# A minibinder against an NTF2-family protein

An arginine stands out from a helix at this site, offering a charged tip for hydrogen bonds and a long stem for packing. It belongs to a nuclear transport factor 2 (NTF2) family protein from the TACK group of archaea.

Target sequence: MEQSIKSSSEPAMKYFDHWSKKEYQASAKYLAENLSFKGPIDTFNNSKDYLQAISRLAPIVVEVRKKKTFVDENDACFVYDLVTSTSAGTVPCAEWIHSEQGKVKSIQVFFDARPFAAMFAHK

Starting minibinder, 94 residues: MSSKERELMERLLDLLEELAEVVAKDSKDPEVRDDVAFFIFQVNRILTRGSSSFSEPLQEQIRRFASDELRGSSGEIAELLRRIMELLDELSSQ

Computed backbone of the complex, before any changes:
């Protein structure tokens, strides 16, 4: 019997574990340089810009509360709560991570962005 | 964006991030926390996107916030707010 699913998705699991602990430099080694990131608010087409953007937002993130992980051969989906220190509060997220050749190649994050829009519109 | 303007904006973002951590611990006012988060988001997008300069309206918005909050602040928060205003003065002279 062989089980290759965890080894194929290991970059995604390592990246996410480090990212969820705000260990951004440690997470970087698992990202392809030409990473594709898509979220409800921003898109990035390389890992350097992505990491710089998310690391500077660390102060408003209280914690990443992990809920469930689904793993396929080269794909992982992480379901978690993003707990913020803002009036947006706790934001349920789903994050699909695809790996190729030992690196995370693409990330797509799904969440309801309306609490952030409402928070910034009040100003 | 000039390299000097970028340097000053990165220092501004550092101060805003420090302020965010302090207000999260010391202040229960959600409006203040939201305002600081908003400014971090806006400055960070300018720095990471590189598509536009740091606009005068946004600079004035941050200055007004800092000035208003300084009136009711002391200690570490007041020091951070003063440094933010000084940095904005330097940016406006570029």
């Amino acid at each position: 019997m062989e089980q290759s699913i965890k080894s194929s998705s290991e970059p995604a699991m390592k990246y996410f574990d480090h990212w969820s602990k705000k260990e951004y430099q440690a997470s970087a080694k698992y990202l392809a340089e030409n990473l594709s990131f898509k979220g409800p608010i921003d898109t990035f087409n390389n890992s350097k810009d992505y990491l710089q953007a998310i690391s500077r937002l660390a102060p408003i993130v209280v914690e990443v509360r992990k809920k469930k992980t689904f793993v396929d051969e080269n794909d992982a989906c992480f379901v978690y709560d993003l707990v913020t220190s803002t009036s947006a509060g706790t934001v349920p997220c789903a994050e699909w991570i695809h790996s190729e050749q030992g690196k995370v190649k693409s990330i797509q994050v799904f969440f309801d962005a309306r609490p952030f829009a409402a928070m910034f519109a009040h100003k | 964006m000039s390299s000097k303007e970028r340097e000053l904006m990165e220092r501004l973002l550092d101060l805003l991030e420090e302020l965010a951590e302090v207000v999260a611990k010391d202040s229960k006012d959600p409006e203040v926390r939201d305002d600081v988060a908003f400014f971090i988001f806006q400055v960070n997008r300018i720095l990471t996107r590189g598509s536009s300069s740091f606009s005068e309206p946004l600079q004035e918005q941050i200055r007004r916030f800092a000035s208003d909050e300084l009136r009711g602040s002391s200690g570490e928060i007041a020091e951070l707010l003063r440094r933010i205003m000084e940095l904005l003065d330097e940016l406006s002279s570029q």

None of these binders was made or assayed, so every structure and outcome is a prediction.

The arginine was target R56, and at the start it formed salt bridges with D14 and E17 on binder helix 1. Binder helix 2 ran from the target's S85–S87 loop, past I60, M119 and F120, to D42. Each variant was compared with the incumbent, the best design so far. All mutations refer to the binder.

## Helix 2 and the target's charged edges

The first variant, E10N, R45S, T48S and Q61M, underperformed in silico. Binder N10 gained hydrogen bonds to target R56, but S45 gave up the salt bridge to target D42, and S48 shifted from target Q52 and A53 to F44. The lost charge pair may have outweighed the gain.

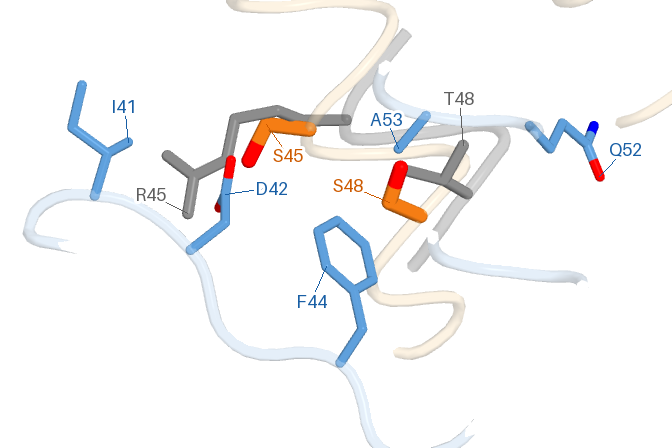
T48S and R45S near target D42, F44, Q52 and A53, with old side chains gray, new ones orange and target residues blue. The close-ups each come from a single predicted structure, whose polar contacts are dashed; only those that persist from model to model count as bonds in the text.

With D26E, V32A, F38R and R45G, computed binding went down. Binder R38 kept the phenylalanine's contact with target F120 but not K123, while positions 26 and 32 stayed off the interface. Glycine removed the bridge to target D42 and may also have loosened the helix.

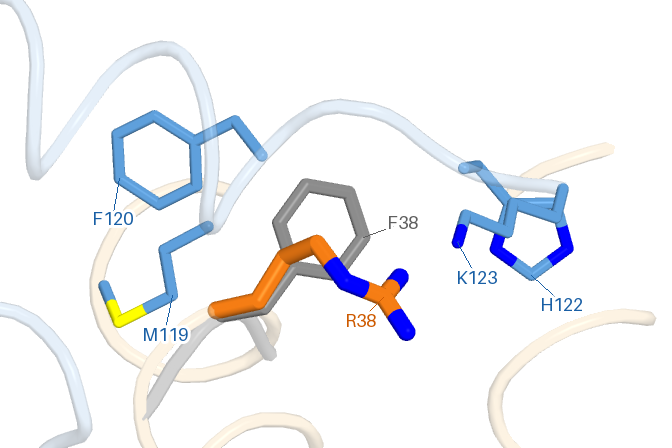
F38R beside target M119, F120 and K123.

L13Y, combined with F38R and R45G, was inferior by the score. Binder Y13 hydrogen-bonded to the backbone of target R56, but the pose shifted and the salt bridges to target R56 and D42 disappeared. Binder R38 lay against target M119, close to the like charge of K123.

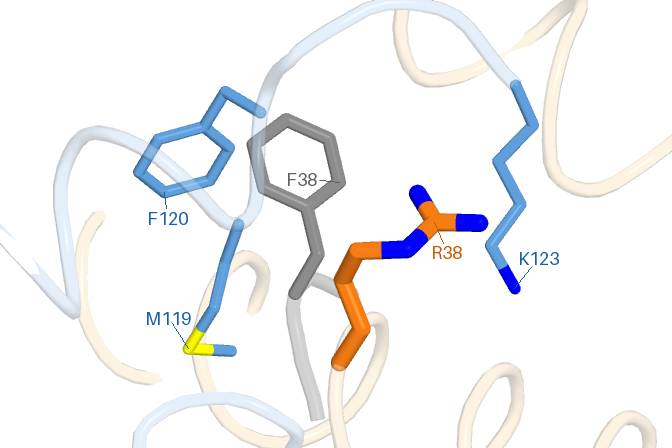
F38R with target M119, F120 and K123.

## Around the target's arginine and proline

E17D, E31P, R33W and F38L were predicted to destabilize the complex greatly. The shorter binder D17 still paired with target R56 but no longer packed on P59. Binder W33 exchanged a hydrogen bond to the target S85 backbone for packing, and binder N44 lost its bond to the target A53 backbone. Added packing apparently did not compensate.

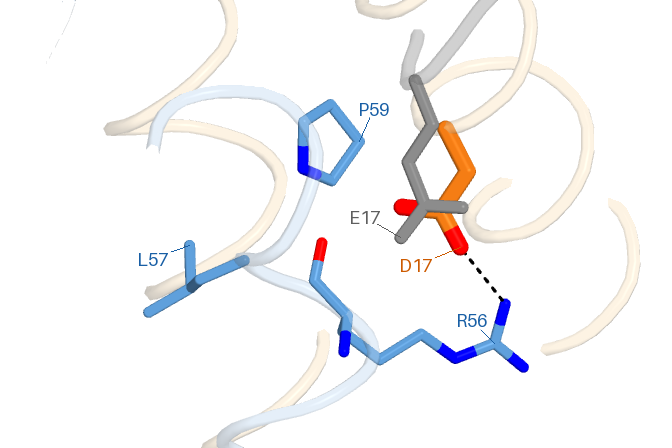
E17D near target R56 and P59.

Computed binding fell sharply with E17Q, E21T, A37R and R45P. No reliable pose emerged, so explanations are guesses: arginine may have crowded target I60, where the small binder A37 had sat, and proline tends to break a helix.

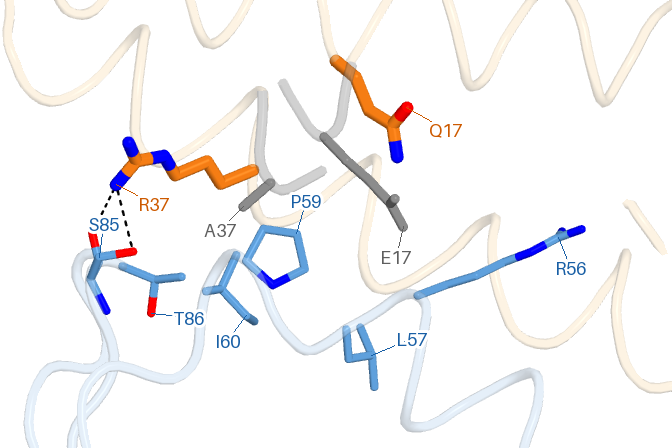
A37R and E17Q near target R56, P59 and I60.

The variant carrying E10K, E17Q, A20K and R45K underperformed badly in silico. Its placement was also uncertain. Removing acids and adding lysines plausibly made binder helix 1 a poorer partner for the positive target R56.

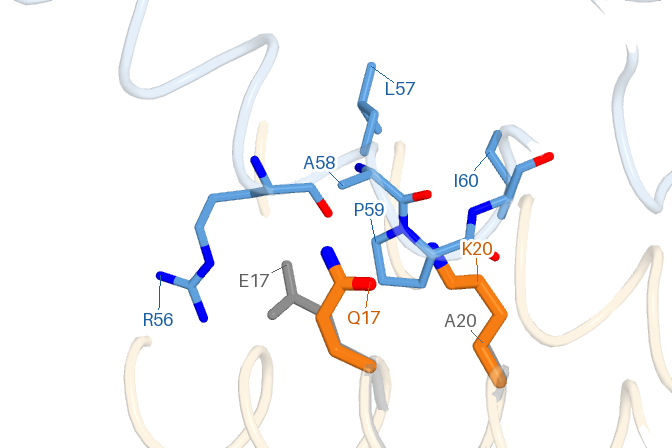
E17Q and A20K, laid onto the incumbent's pose, near target R56 and P59.

## The hydrophobic patch and its borders

L13W, P30I, F38R and F41M outperformed the start in silico and became the incumbent. Binder W13 spanned target R56 and P59 and hydrogen-bonded to the R56 backbone, while binder I30 added packing on target T86 and S87. The flexible binder M41 fitted against target I60, M119 and F120, and binder R38 lay on the latter two.

The pose shifted, bringing binder L47 onto target R56, breaking that arginine's salt bridges and placing the like-charged binder R6 nearby. Broader packing seemed to repay those costs, though no mutation could be credited alone.

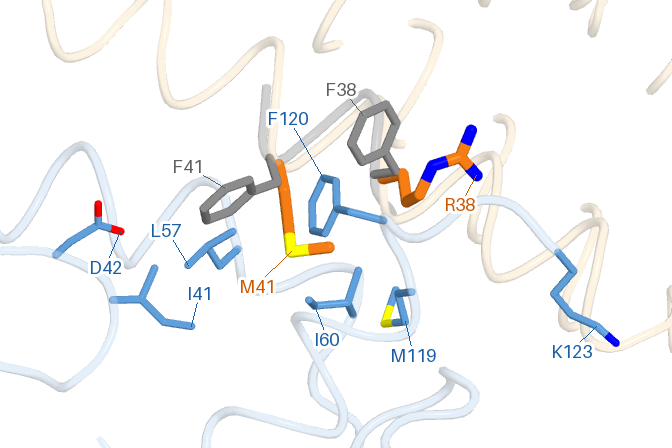
F41M and F38R with target I60, M119 and F120.

R6F, E17D, N44E and L47Y were far inferior by the score. The like-charge pairing was gone, but binder E44 lost the hydrogen bonds to target R56 and the A53 backbone. Unlike asparagine, glutamate has no amide to donate to a backbone carbonyl. Binder D17 and Y47 only grazed the target.

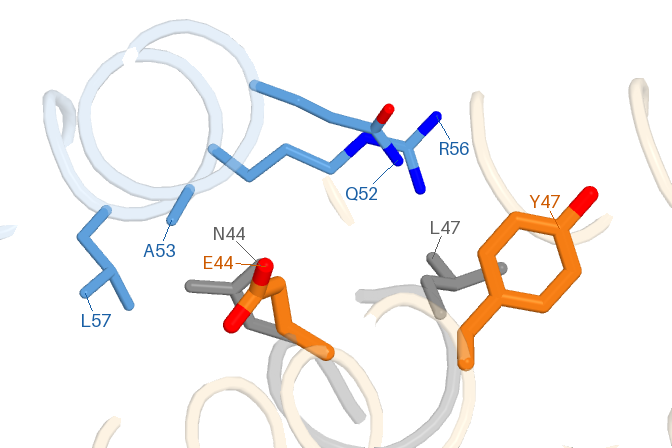
N44E and L47Y near target Q52, A53 and R56.

For R6D, D34L, R38V and N44Y, the prediction was a greatly destabilized complex. The binder could not be placed with confidence. Leucine could not have reproduced the hydrogen bonds from binder D34 to target S87, and tyrosine may have been too large for position 44.

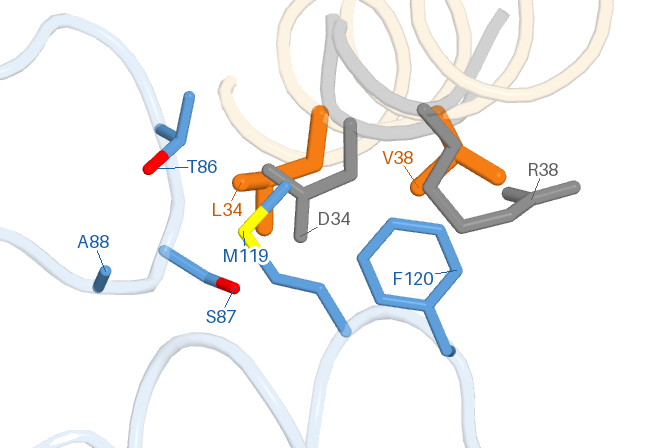
D34L and R38V, laid onto the incumbent's pose, near target S87, M119 and F120.

A20I, I30Q, N44Y and R45I sent computed binding steeply down. Again there was no dependable pose. The variant shared N44Y with the previous one, and also replaced the isoleucine that had packed on target T86 and S87.

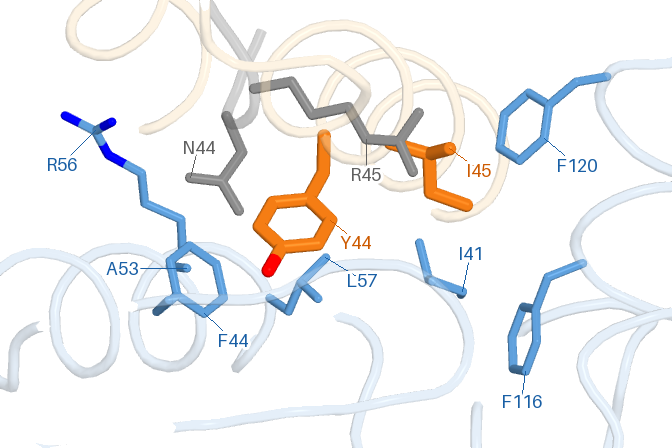
N44Y and R45I near target F44, A53, R56 and L57.

## The serine loop and the binder's body

A24Q, F65S and L88A underperformed by a wide margin in silico. Binder Q24 made new hydrogen bonds to target S85 and the P59 backbone, but binder W13 lost its backbone bond to target R56 and its packing on P59. Binder positions 65 and 88 did not contact the target, so shrinking them may have disturbed the binder's own fold.

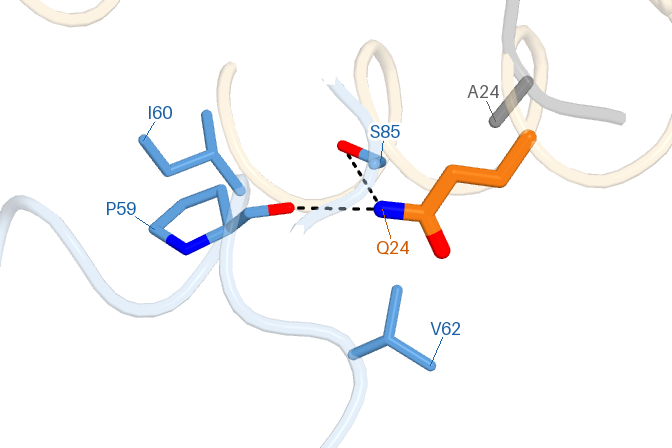
A24Q beside target P59, I60 and S85.

W13Q, A37L and L47Q were predicted to destabilize the complex strongly. Binder L37 packed on target I60, T86 and M119, while binder M41 lost I60 and M119, perhaps displaced. Binder Q13 lacked tryptophan's backbone bond and its reach to target P59, and binder Q47 left the interface. The salt bridges to target R56 returned without rescuing the design.

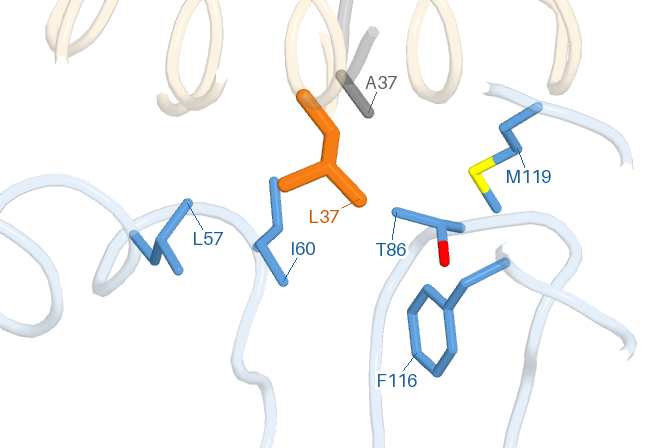
A37L among target I60, T86 and M119.

The combination of D34E, R38N, N44Q and L47R was markedly inferior by the score. No convincing pose was found. Glutamate and glutamine preserved the chemistry of binder D34 and N44 but were longer, suggesting that reach mattered. The new arginine might also have repelled target R56.

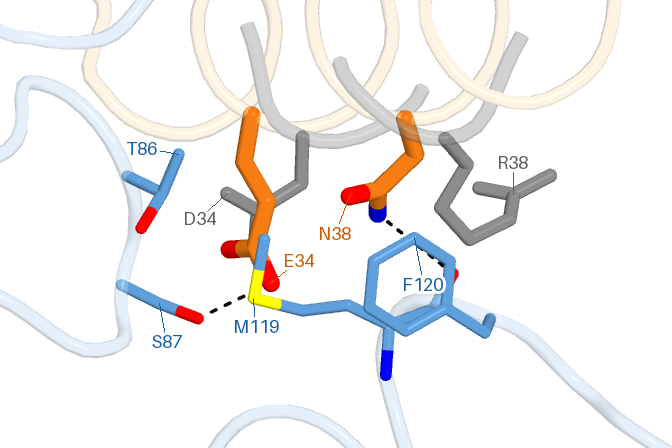
D34E and R38N near target S87, M119 and F120.

With L15V, Q59A and L88A, computed binding went up, and this variant became the incumbent. None of these positions touched the target. Binder R38 gained a hydrogen bond to the target M119 backbone and binder T48 one to target R56, but the contacts did not reveal how the mutations brought this about.

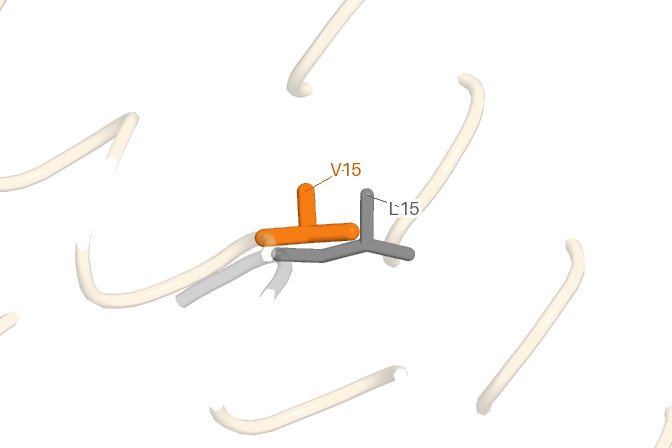
L15V, with no target residue close enough to draw.

R11K, A24Q, Q42M and F54G were predicted to stabilize the complex and were carried forward. Binder Q24 again bonded to target S85 and the P59 backbone, plausibly tying down helix 1. Binder M42 kept the contact with target F120, and binder A37 settled on target I60, although binder R38 lost its backbone bond. Positions 11 and 54 stayed off the interface.

Since A24Q and L88A were now both in the incumbent, F65S became the likeliest culprit in the earlier variant that contained them.

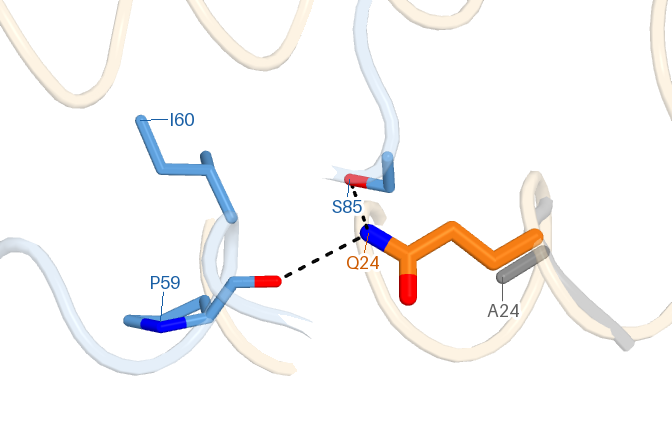
A24Q with target P59, I60 and S85.

## The center of the interface

W13V, R38Q, M41V and N44Y drove computed binding far down. The pose was unreliable. Short, branched valines probably could not cover the target surfaces that binder W13 and M41 had reached, and the amide at position 44 was gone again.

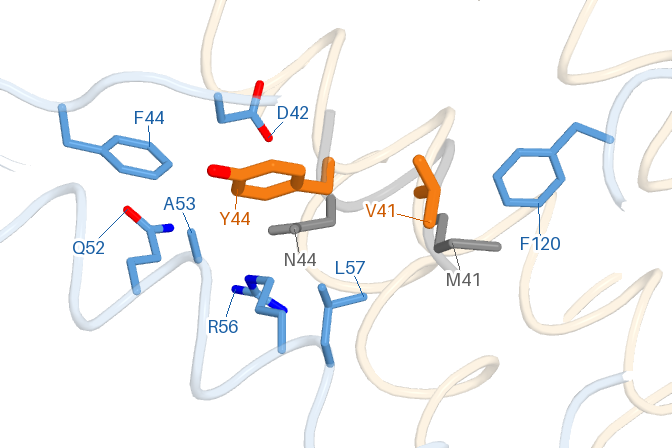
N44Y and M41V near target A53, R56, L57 and F120.

D34N, R38F, M41F and L47Q underperformed heavily in silico. Binder N34 kept the hydrogen bonds to target S87, and both phenylalanines packed on target F120. However, binder F41 missed target M119, binder Q47 lost target R56, and binder W13 lost its backbone bond and its hold on target P59. The rigid rings may have altered how the binder sat.

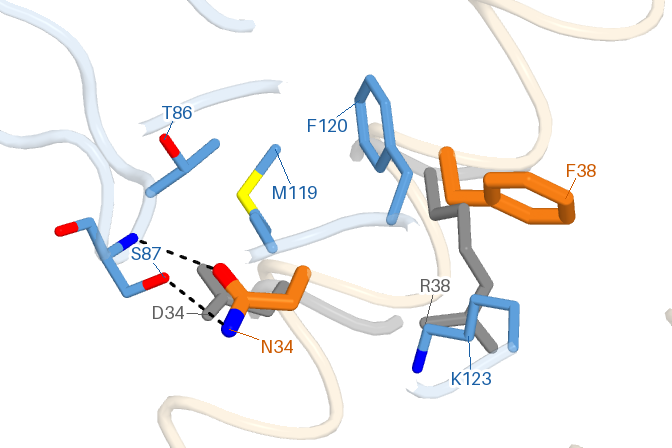
D34N and R38F near target S87, M119, F120 and K123.

W13Y, I30S, D34Y and N44M were predicted to destabilize the complex severely. No trustworthy pose remained. The variant replaced binder residues that had held both the target's serine loop and R56, so the blame could not be divided.

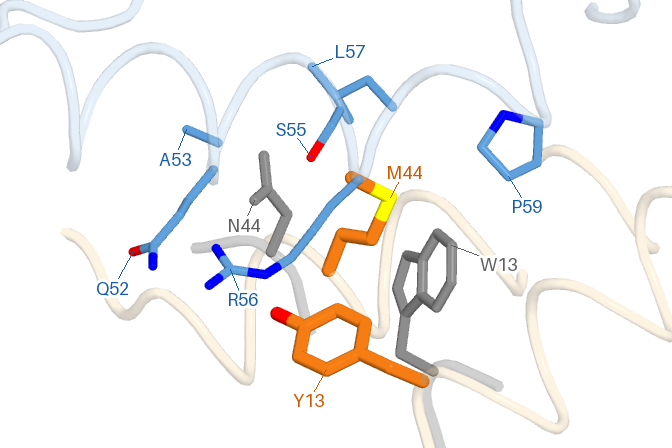
W13Y and N44M, laid onto the incumbent's pose, near target A53, R56 and P59.

## What the target wants

The best design carried L13W, P30I, F38R and F41M, then L15V, Q59A and L88A, then R11K, A24Q, Q42M and F54G. It was far superior to the start by the score, with a confidently predicted interface.

Final sequence: MSSKERELMEKLWDVLEELAEVVQKDSKDIEVRDDVARFIMMVNRILTRGSSSGSEPLAEQIRRFASDELRGSSGEIAELLRRIMELADELSSQ

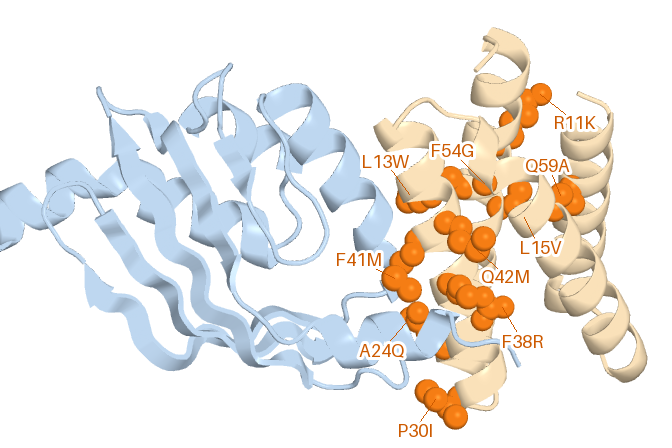
The final complex, with the target pale blue, the binder pale orange and side chains that differ from the start as orange spheres.

Because mutations came in groups, the preferences at single positions are inferences. Around target R56, the predictions favor packing and hydrogen bonds over salt bridges: a large aromatic donor like binder W13, a short amide like N44 that also bonds to the target A53 backbone, and a leucine at 47.

On the hydrophobic patch of target I60, M119 and F120, they favor a flexible methionine at binder position 41, flanked by a small A37 and the long R38 and M42. At the target's S85–S87 loop, they favor hydrogen bonding from binder Q24, R33 and D34, with I30 packing alongside.

The predictions argue against enlarging binder A37, lengthening D34 or N44, shortening E17, making position 47 polar, and putting proline or glycine at 45. They also suggest keeping binder F65, even though it made no steady contact with the target.